The target is a DUF3168 domain-containing protein from Streptomyces.

Target sequence: MSTQAFAAKAALRDMIKALPALAGYQVTWGYPMRNPERRWVFVGEVQWPDSQWVTNRSRDEVFEVSVIVNCQLSAGTAEEVESELQRMAAGIEDGMKAAPTLGIQSVVTSDFIPKKLSSFPSDQVYEGQFEAVVRVKARL

Starting binder sequence: MSRREQEGAFKVFMNQVSRMLRAFRRQLSRREVRELRRLIRRYARRQVRRGEAPDPGYALQQIQRVIAAQ

Predicted complex (target, then binder):
């Protein structure tokens, strides 16, 4: 199967690592295999919502890469955690707007699509998680 | 998702659930914590097998339902 998913995940991880807004965040390919830090970003699973077209050389490939941002803040309020997550998400979105092809020749465009924001008490801190997908359109 | 990635996602989520349960420890009995952990663990296994990230919102919802039912 010919796909740009691997290249797209790598480009996303590298772009996110370079963003000033995410300074100090642990950025990983997929879920961490060991203890994550209090601030992390996963570039996660890939899904093909139109799976019947993934292997067609003459057709567009569309896939979604999961991006999850998580933080634990000693400040202790839902609002503070959600504001931090919103700042992170905006940084990622802005980075993608600056490079919508991810620097990949075959990629036509990519879109940042928010999915879920949650916050909750967590032991001695407040914790939250923001989930999004990056939808990538590639012309093979 | 690889089997290694599934186990990572599961462990990260269940550690997060443990932190969440500790935050509610004054509002939950030991039995309730044990039962919540079992319920949430089963959910998380299901999610990672499907290649989906377990949702901490689900865990919070289950905790809040138990507290509300007291």
């Amino acid at each position: 199967m010919s796909t740009q998913a691997f290249a797209a995940k790598a480009a996303l991880r590298d772009m996110i690592k370079a963003l000033p807004a995410l300074a100090g965040y642990q950025v990983t390919w997929g879920y961490p295999m060991r203890n994550p830090e209090r601030r992390w970003v996963f570039v996660g699973e890939v899904q093909w919502p139109d799976s019947q077209w993934v292997t067609n050389r003459s057709r567009d490939e569309v896939f979604e890469v999961s991006v999850i941002v998580n933080c634990q803040l000693s400040a202790g309020t839902a609002e503070e955690v959600e504001s931090e997550l919103q700042r992170m998400a905006a940084g990622i979105e802005d980075g993608m707007k600056a490079a919508p092809t991810l620097g990949i020749q075959s990629v036509v465009t990519s879109d940042f699509i928010p999915k879920k924001l949650s916050s909750f008490p967590s032991d001695q801190v407040y914790e939250g998680q923001f989930e999004a997908v990056v939808r990538v359109k590639a012309r093979l | 998702m690889s089997r290694r990635e599934q186990e990572g996602a599961f462990k990260v989520f269940m550690n997060q659930v443990s932190r969440m349960l500790r935050a509610f420890r004054r509002q939950l009995s030991r039995r309730e914590v044990r039962e919540l952990r079992r319920l949430i663990r089963r959910y998380a296994r299901r999610q990672v097998r499907r290649g989906e990230a377990p949702d901490p919102g689900y865990a919070l919802q289950q905790i809040q339902r138990v507290i509300a039912a007291q």

All structures and binding outcomes described here are computed predictions, and none comes from an assay.

The first mutant combines R4Q and P56L, and it ranks far worse than the starting binder, which remains the parent sequence. Binder R4 only grazes target M33, whereas P56, in helix 3, packs against target F120 and Q129. The mutant has no reliable pose. Losing the proline is the likelier cause, though the two mutations are not separated.

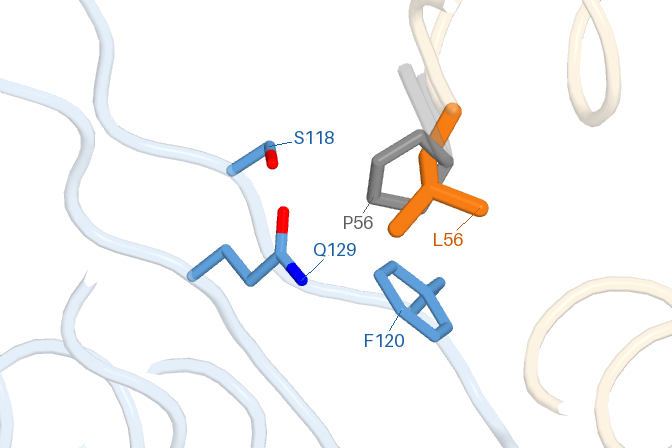
P56L beside target S118, F120 and Q129, with the old side chain in gray, the new one in orange and target residues in blue. Only one of the repeated predictions is pictured each time, with dashes for its possible hydrogen bonds; the description keeps to bonds found in a majority of the models.

R19W is predicted to impair binding severely. From helix 1, R19 forms a salt bridge with target E127, a hydrogen bond with S122 and a backbone hydrogen bond with D123, and it packs against Q72 and S122. The tryptophan mutant cannot be placed with confidence, plausibly because a bulky, neutral ring cannot replace arginine's charge and flexible reach.

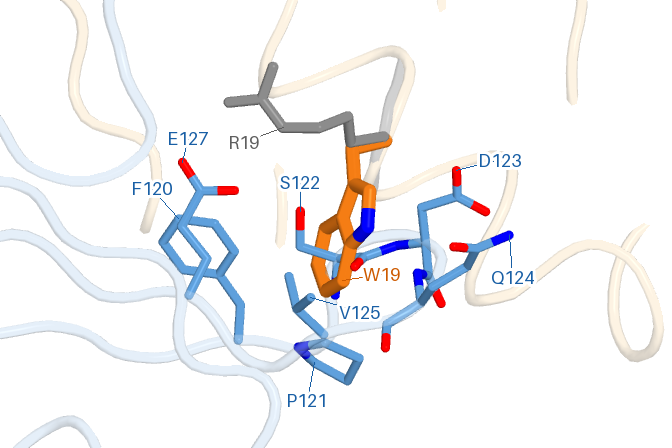
R19W laid onto the parent's pose, near target S122, D123 and E127.

Together, E5F and P56W are computed to be strongly unfavorable. E5 only brushes target Y31, while tryptophan at 56 puts a large ring where compact proline meets target F120 and Q129. No dependable pose emerges, and either mutation could contribute.

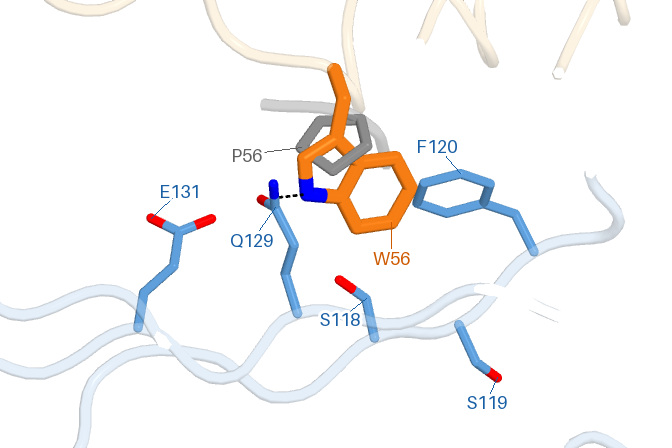
P56W with target S118, F120 and Q129.

A mutant carrying A9I, Q16Y, R19K and L60V ranks far worse. In the parent, A9 rests on target Y31, Q16 hydrogen-bonds to target N70 and E127, and L60 packs on target F120. Lysine keeps the charge at 19 but lacks arginine's broad hydrogen-bonding group. With so much changed and no settled pose, no single mutation can be blamed.

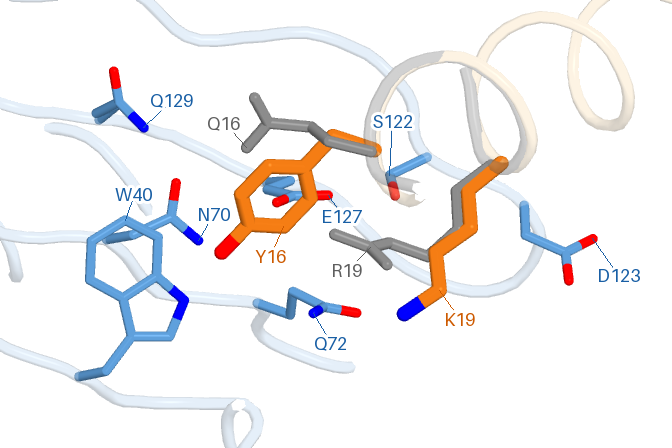
R19K and Q16Y laid onto the parent's pose, near target N70, S122 and E127.

Combining R19L, R25I, E52F and L60M is predicted to impair binding greatly. R25 and E52 lie at the fringe, near target D123 and E45 respectively, and L60 meets target F120. Leucine at 19 cannot form the salt bridge with target E127, which may explain the uncertain pose, although the other mutations could share responsibility.

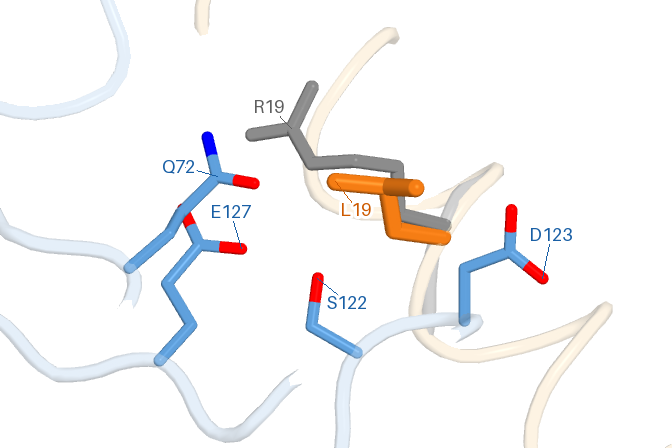
R19L laid onto the parent's pose, near target Q72, S122, D123 and E127.

M20W on its own ranks far worse. M20, in helix 1, lies against target F120, as do binder P56 and L60. The mutant has no trustworthy pose, suggesting that this shared space accommodates a flexible methionine but not a wide, rigid ring.

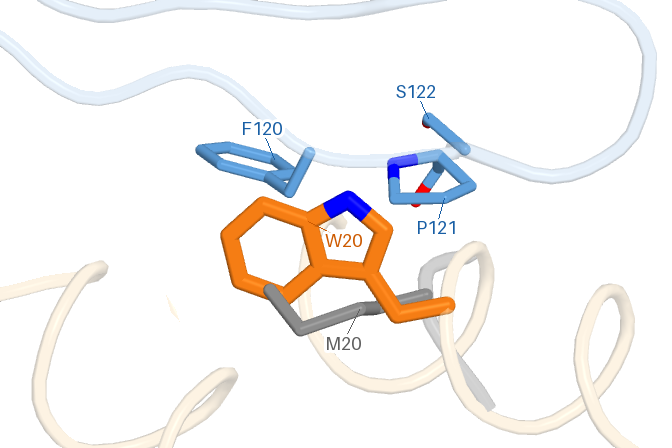
M20W laid onto the parent's pose, beside target F120, P121 and S122.

P56E is computed to be highly unfavorable. It replaces the nonpolar ring against target F120 and Q129 with an acid, and no convincing pose remains. Leucine and tryptophan here also appear in mutants that rank far worse, so proline's compact shape or backbone rigidity may matter more than charge alone.

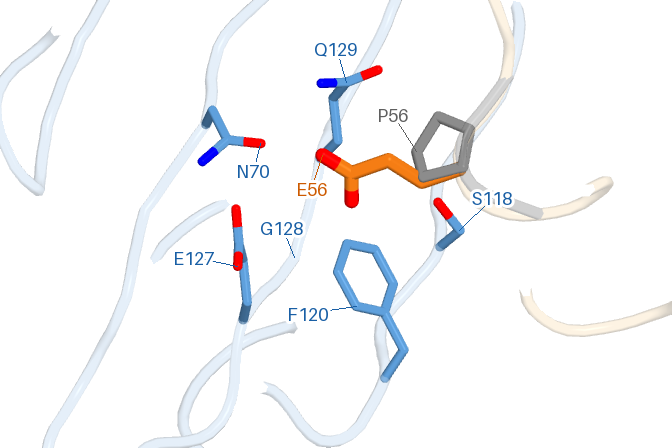
P56E laid onto the parent's pose, near target F120, E127 and Q129.

The pair F24Y and L60H is predicted to improve binding, and this mutant becomes the parent sequence. Y24 retains phenylalanine's packing on target P121. H60 keeps leucine's contact with target F120 and also reaches P121, while binder R19 loses its packing on target Q72. Flat rings often sit well against proline, so wider coverage of P121 may help, but neither mutation is tested alone.

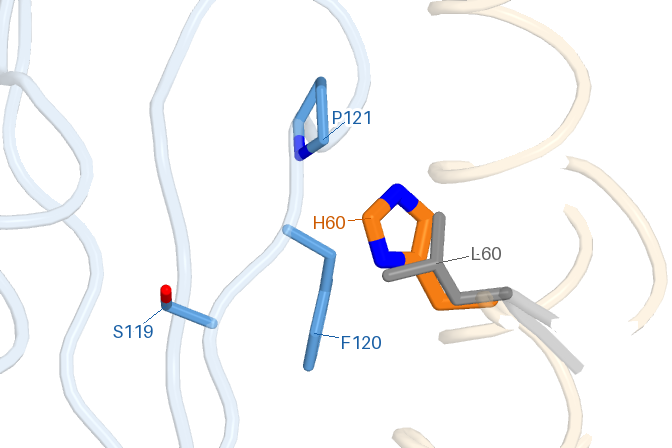
L60H beside target S119, F120 and P121.

A9S with Y24K ranks worse than the new parent. Serine loses alanine's contact with target Y31, and lysine hardly reaches target P121, where tyrosine packs. Binder Q16 also stops packing on target F120 and E127, and A23 on target D123. The interface appears to loosen, with each mutation's share unresolved.

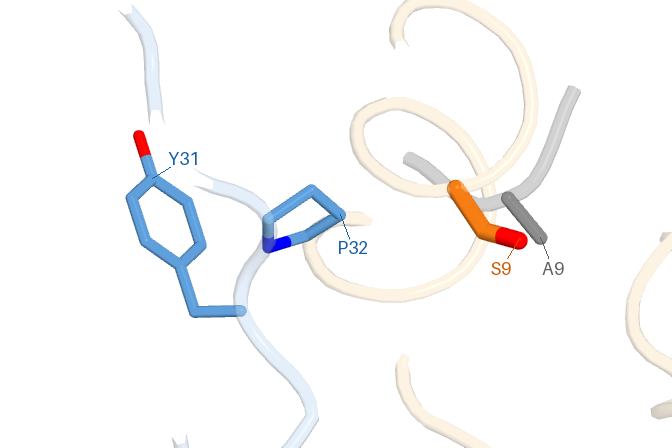
A9S near target Y31 and P32.

E5A, K11N, V12L and A53I are computed to be favorable as a group, and all are carried forward. A5 packs on target Y31, which glutamate only skims, and position 11 has no steady contact either way. V12 meets target Y31 in the parent, whereas the longer L12 reaches P32, M33, P36 and W40. In the binder's loop, I53 packs on target F42 and I68, more than alanine manages. Fuller hydrophobic contact is a reasonable explanation for the combined gain.

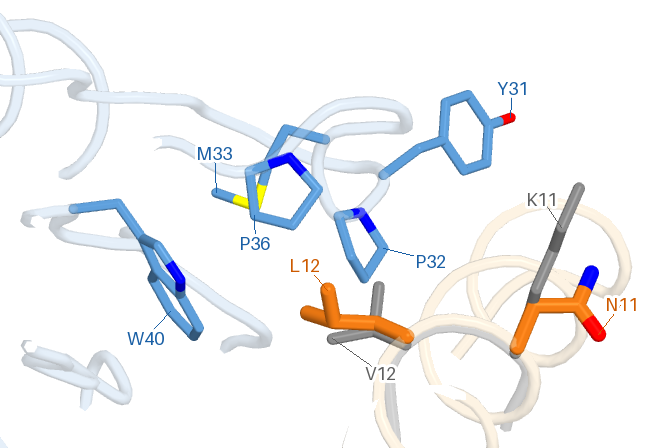
V12L and K11N, with target Y31, P32, M33, P36 and W40.

The mutant with R4H, R19W, G51P and P54E ranks far worse. R4 packs on target Y31 in this parent, while loop residues G51 and P54 touch the target only lightly. The pose is again unresolved. R19W, which removes the salt bridge with target E127, has a similar effect by itself and could account for this one.

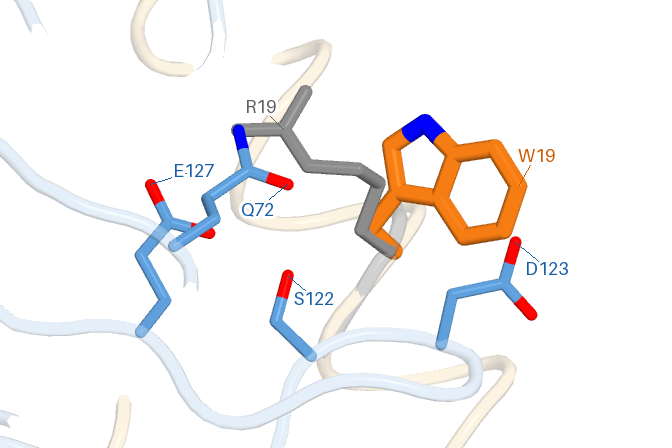
R19W laid onto the parent's pose, near target Q72, S122, D123 and E127.

D55L is predicted to impair binding sharply. D55, in the loop before helix 3, packs on target K116 and forms a salt bridge with it. Leucine preserves the packing but not the charge pair, and a new contact between binder I53 and target Y31 does not compensate. The negative charge therefore seems important.

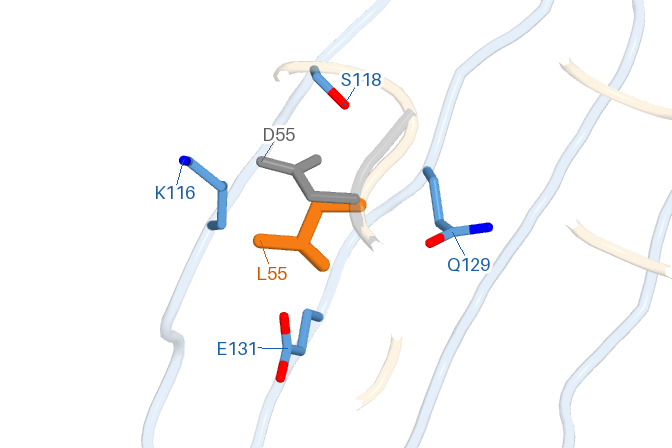
D55L with target K116, S118, Q129 and E131.

Reverting position 53 with I53A leaves the ranking about the same, and the parent keeps isoleucine. Alanine gives up the packing on target F42 and I68, only grazing Y31, E45 and I68. That packing seems to add little, so the earlier group's gain probably comes from its other mutations.

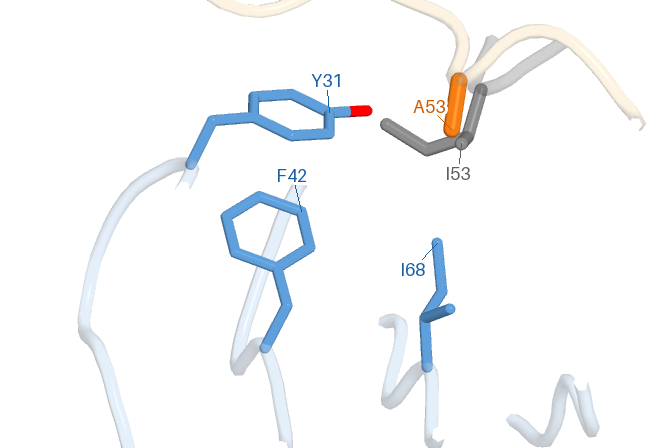
I53A near target Y31, F42 and I68.

I40L ranks better and enters the parent sequence. Neither side chain at this helix 2 position makes steady contact with the target, and the only new feature is that binder D55 sits near the like charge of target E131. The contacts do not explain the gain. Leucine may suit the helix or the binder's own packing better.

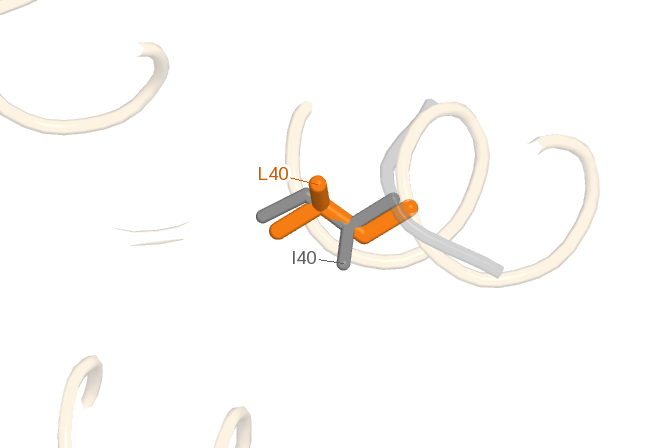
I40L, with no target residue close enough to be drawn.

V33A with I53L is computed to be roughly neutral and is not kept. Position 33, in helix 2, makes no lasting target contact. L53 retains isoleucine's packing on target I68 and adds Y31, again suggesting that position 53 is tolerant.

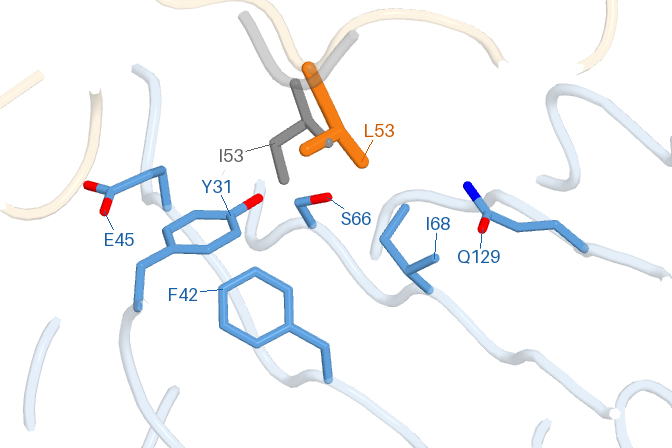
I53L with target Y31, F42 and I68.

G57A is predicted to impair binding. G57, in helix 3, lies just within reach of target S118, and alanine lightly touches both S118 and K116. The added methyl group may crowd the neighboring D55 and P56 contacts, but such faint changes leave the cause uncertain.

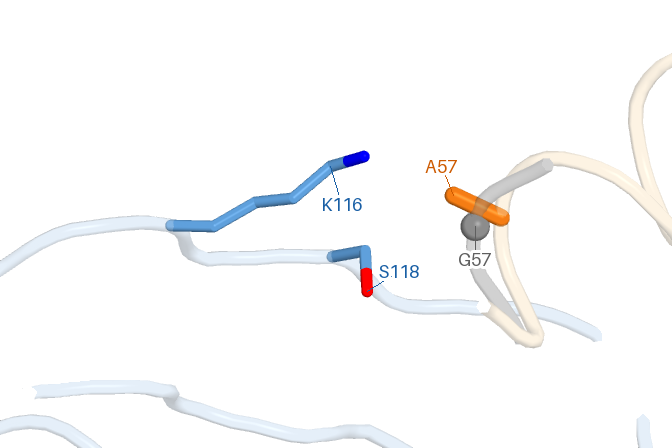
G57A beside target K116 and S118.

R50Q and Q64K together produce no clear change in predicted binding, so the parent stands. These positions, in helices 2 and 3, have no steady target contact before or after, and the net charge is unchanged.

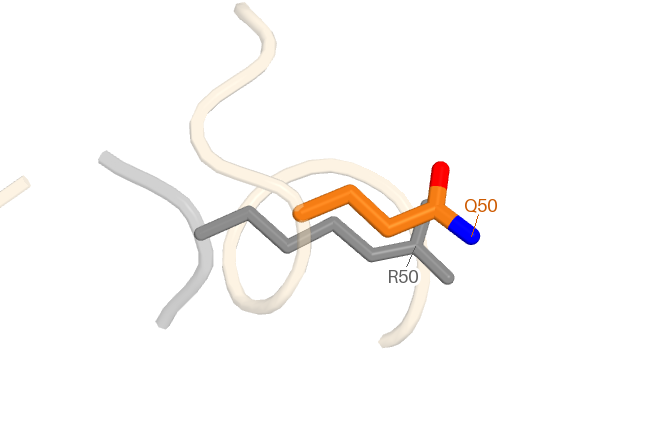
R50Q, with no target residue near enough to be shown.

S18G ranks about level with the parent and is not adopted. Although it adjoins R19 in helix 1, position 18 makes no steady target contact as serine or glycine. Any cost of putting glycine in the helix is not evident.

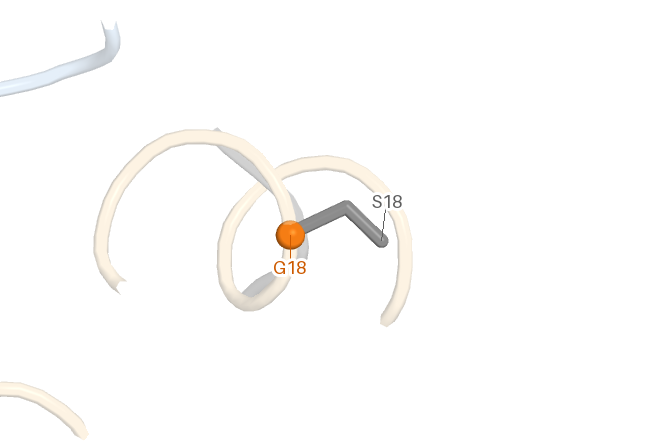
S18G, with no target residue within drawing range.

A5V, A9V, R19Y and E52Q are computed to be strongly unfavorable in combination. Y19 still packs on target S122 and D123 but loses arginine's hydrogen bonds and its salt bridge with E127. The pose shifts: V9 packs on target M33, V5 grazes it, Q52 stays peripheral, and H60 gains a hydrogen bond to the backbone of target S119. Meanwhile, binder M1 leaves target E45, L12 leaves W40, and Q16 loses a hydrogen bond to Q129. Losing R19 is a likely contributor, though it is not isolated here.

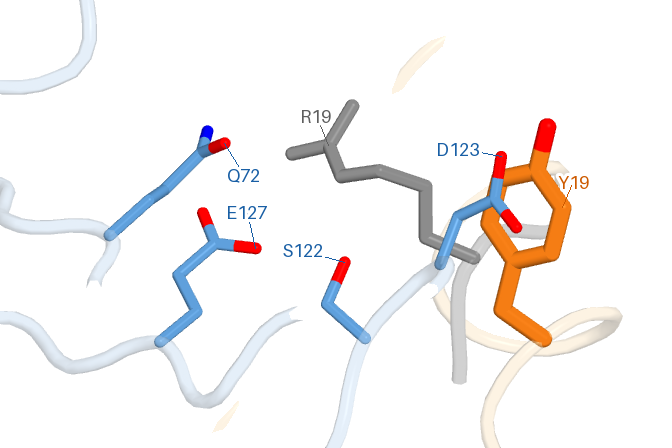
R19Y near target Q72, S122, D123 and E127.

The best design carries E5A, K11N, V12L, F24Y, I40L, A53I and L60H. It ranks far better than the starting binder, and its interface is predicted with confidence.

Final binder sequence: MSRRAQEGAFNLFMNQVSRMLRAYRRQLSRREVRELRRLLRRYARRQVRRGEIPDPGYAHQQIQRVIAAQ

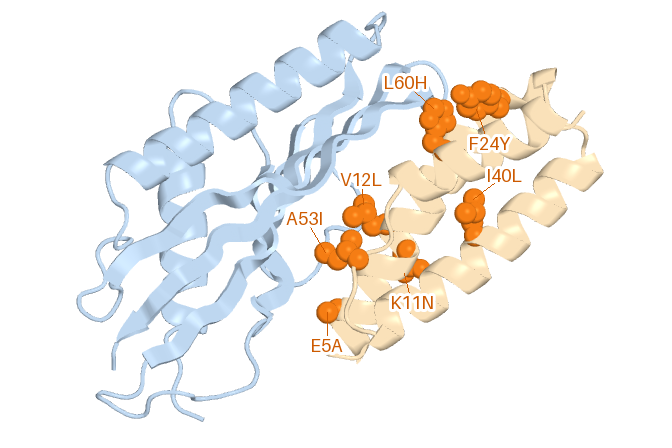
The final complex, with the target in pale blue, the binder in pale orange and side chains that differ from the start as orange spheres.

The predictions favor a binder that covers target F120 and P121 and pairs with the charges nearby. Around F120, they favor flexible methionine at binder position 20 and compact proline at 56. Against P121 sit A23 and the rings of Y24 and H60, the latter two introduced together. Arginine at 19 pairs with target E127 and hydrogen-bonds to S122, while aspartate at 55 pairs with target K116. The best design also retains the salt bridge from R22 to target D123 and hydrogen bonds from Q16 to target E127 and Q129, though neither position is tested alone.

Farther along the interface, leucine at 12 gives hydrophobic contact with target W40, and position 53, near target I68, accepts alanine, isoleucine or leucine. Away from the target, leucine is preferred to isoleucine at 40. The predictions argue against replacing R19 or P56, removing the charge at 55, putting a bulky ring at 20, or enlarging G57. In these models, added hydrophobic contact does not make up for a lost salt bridge at 19 or 55.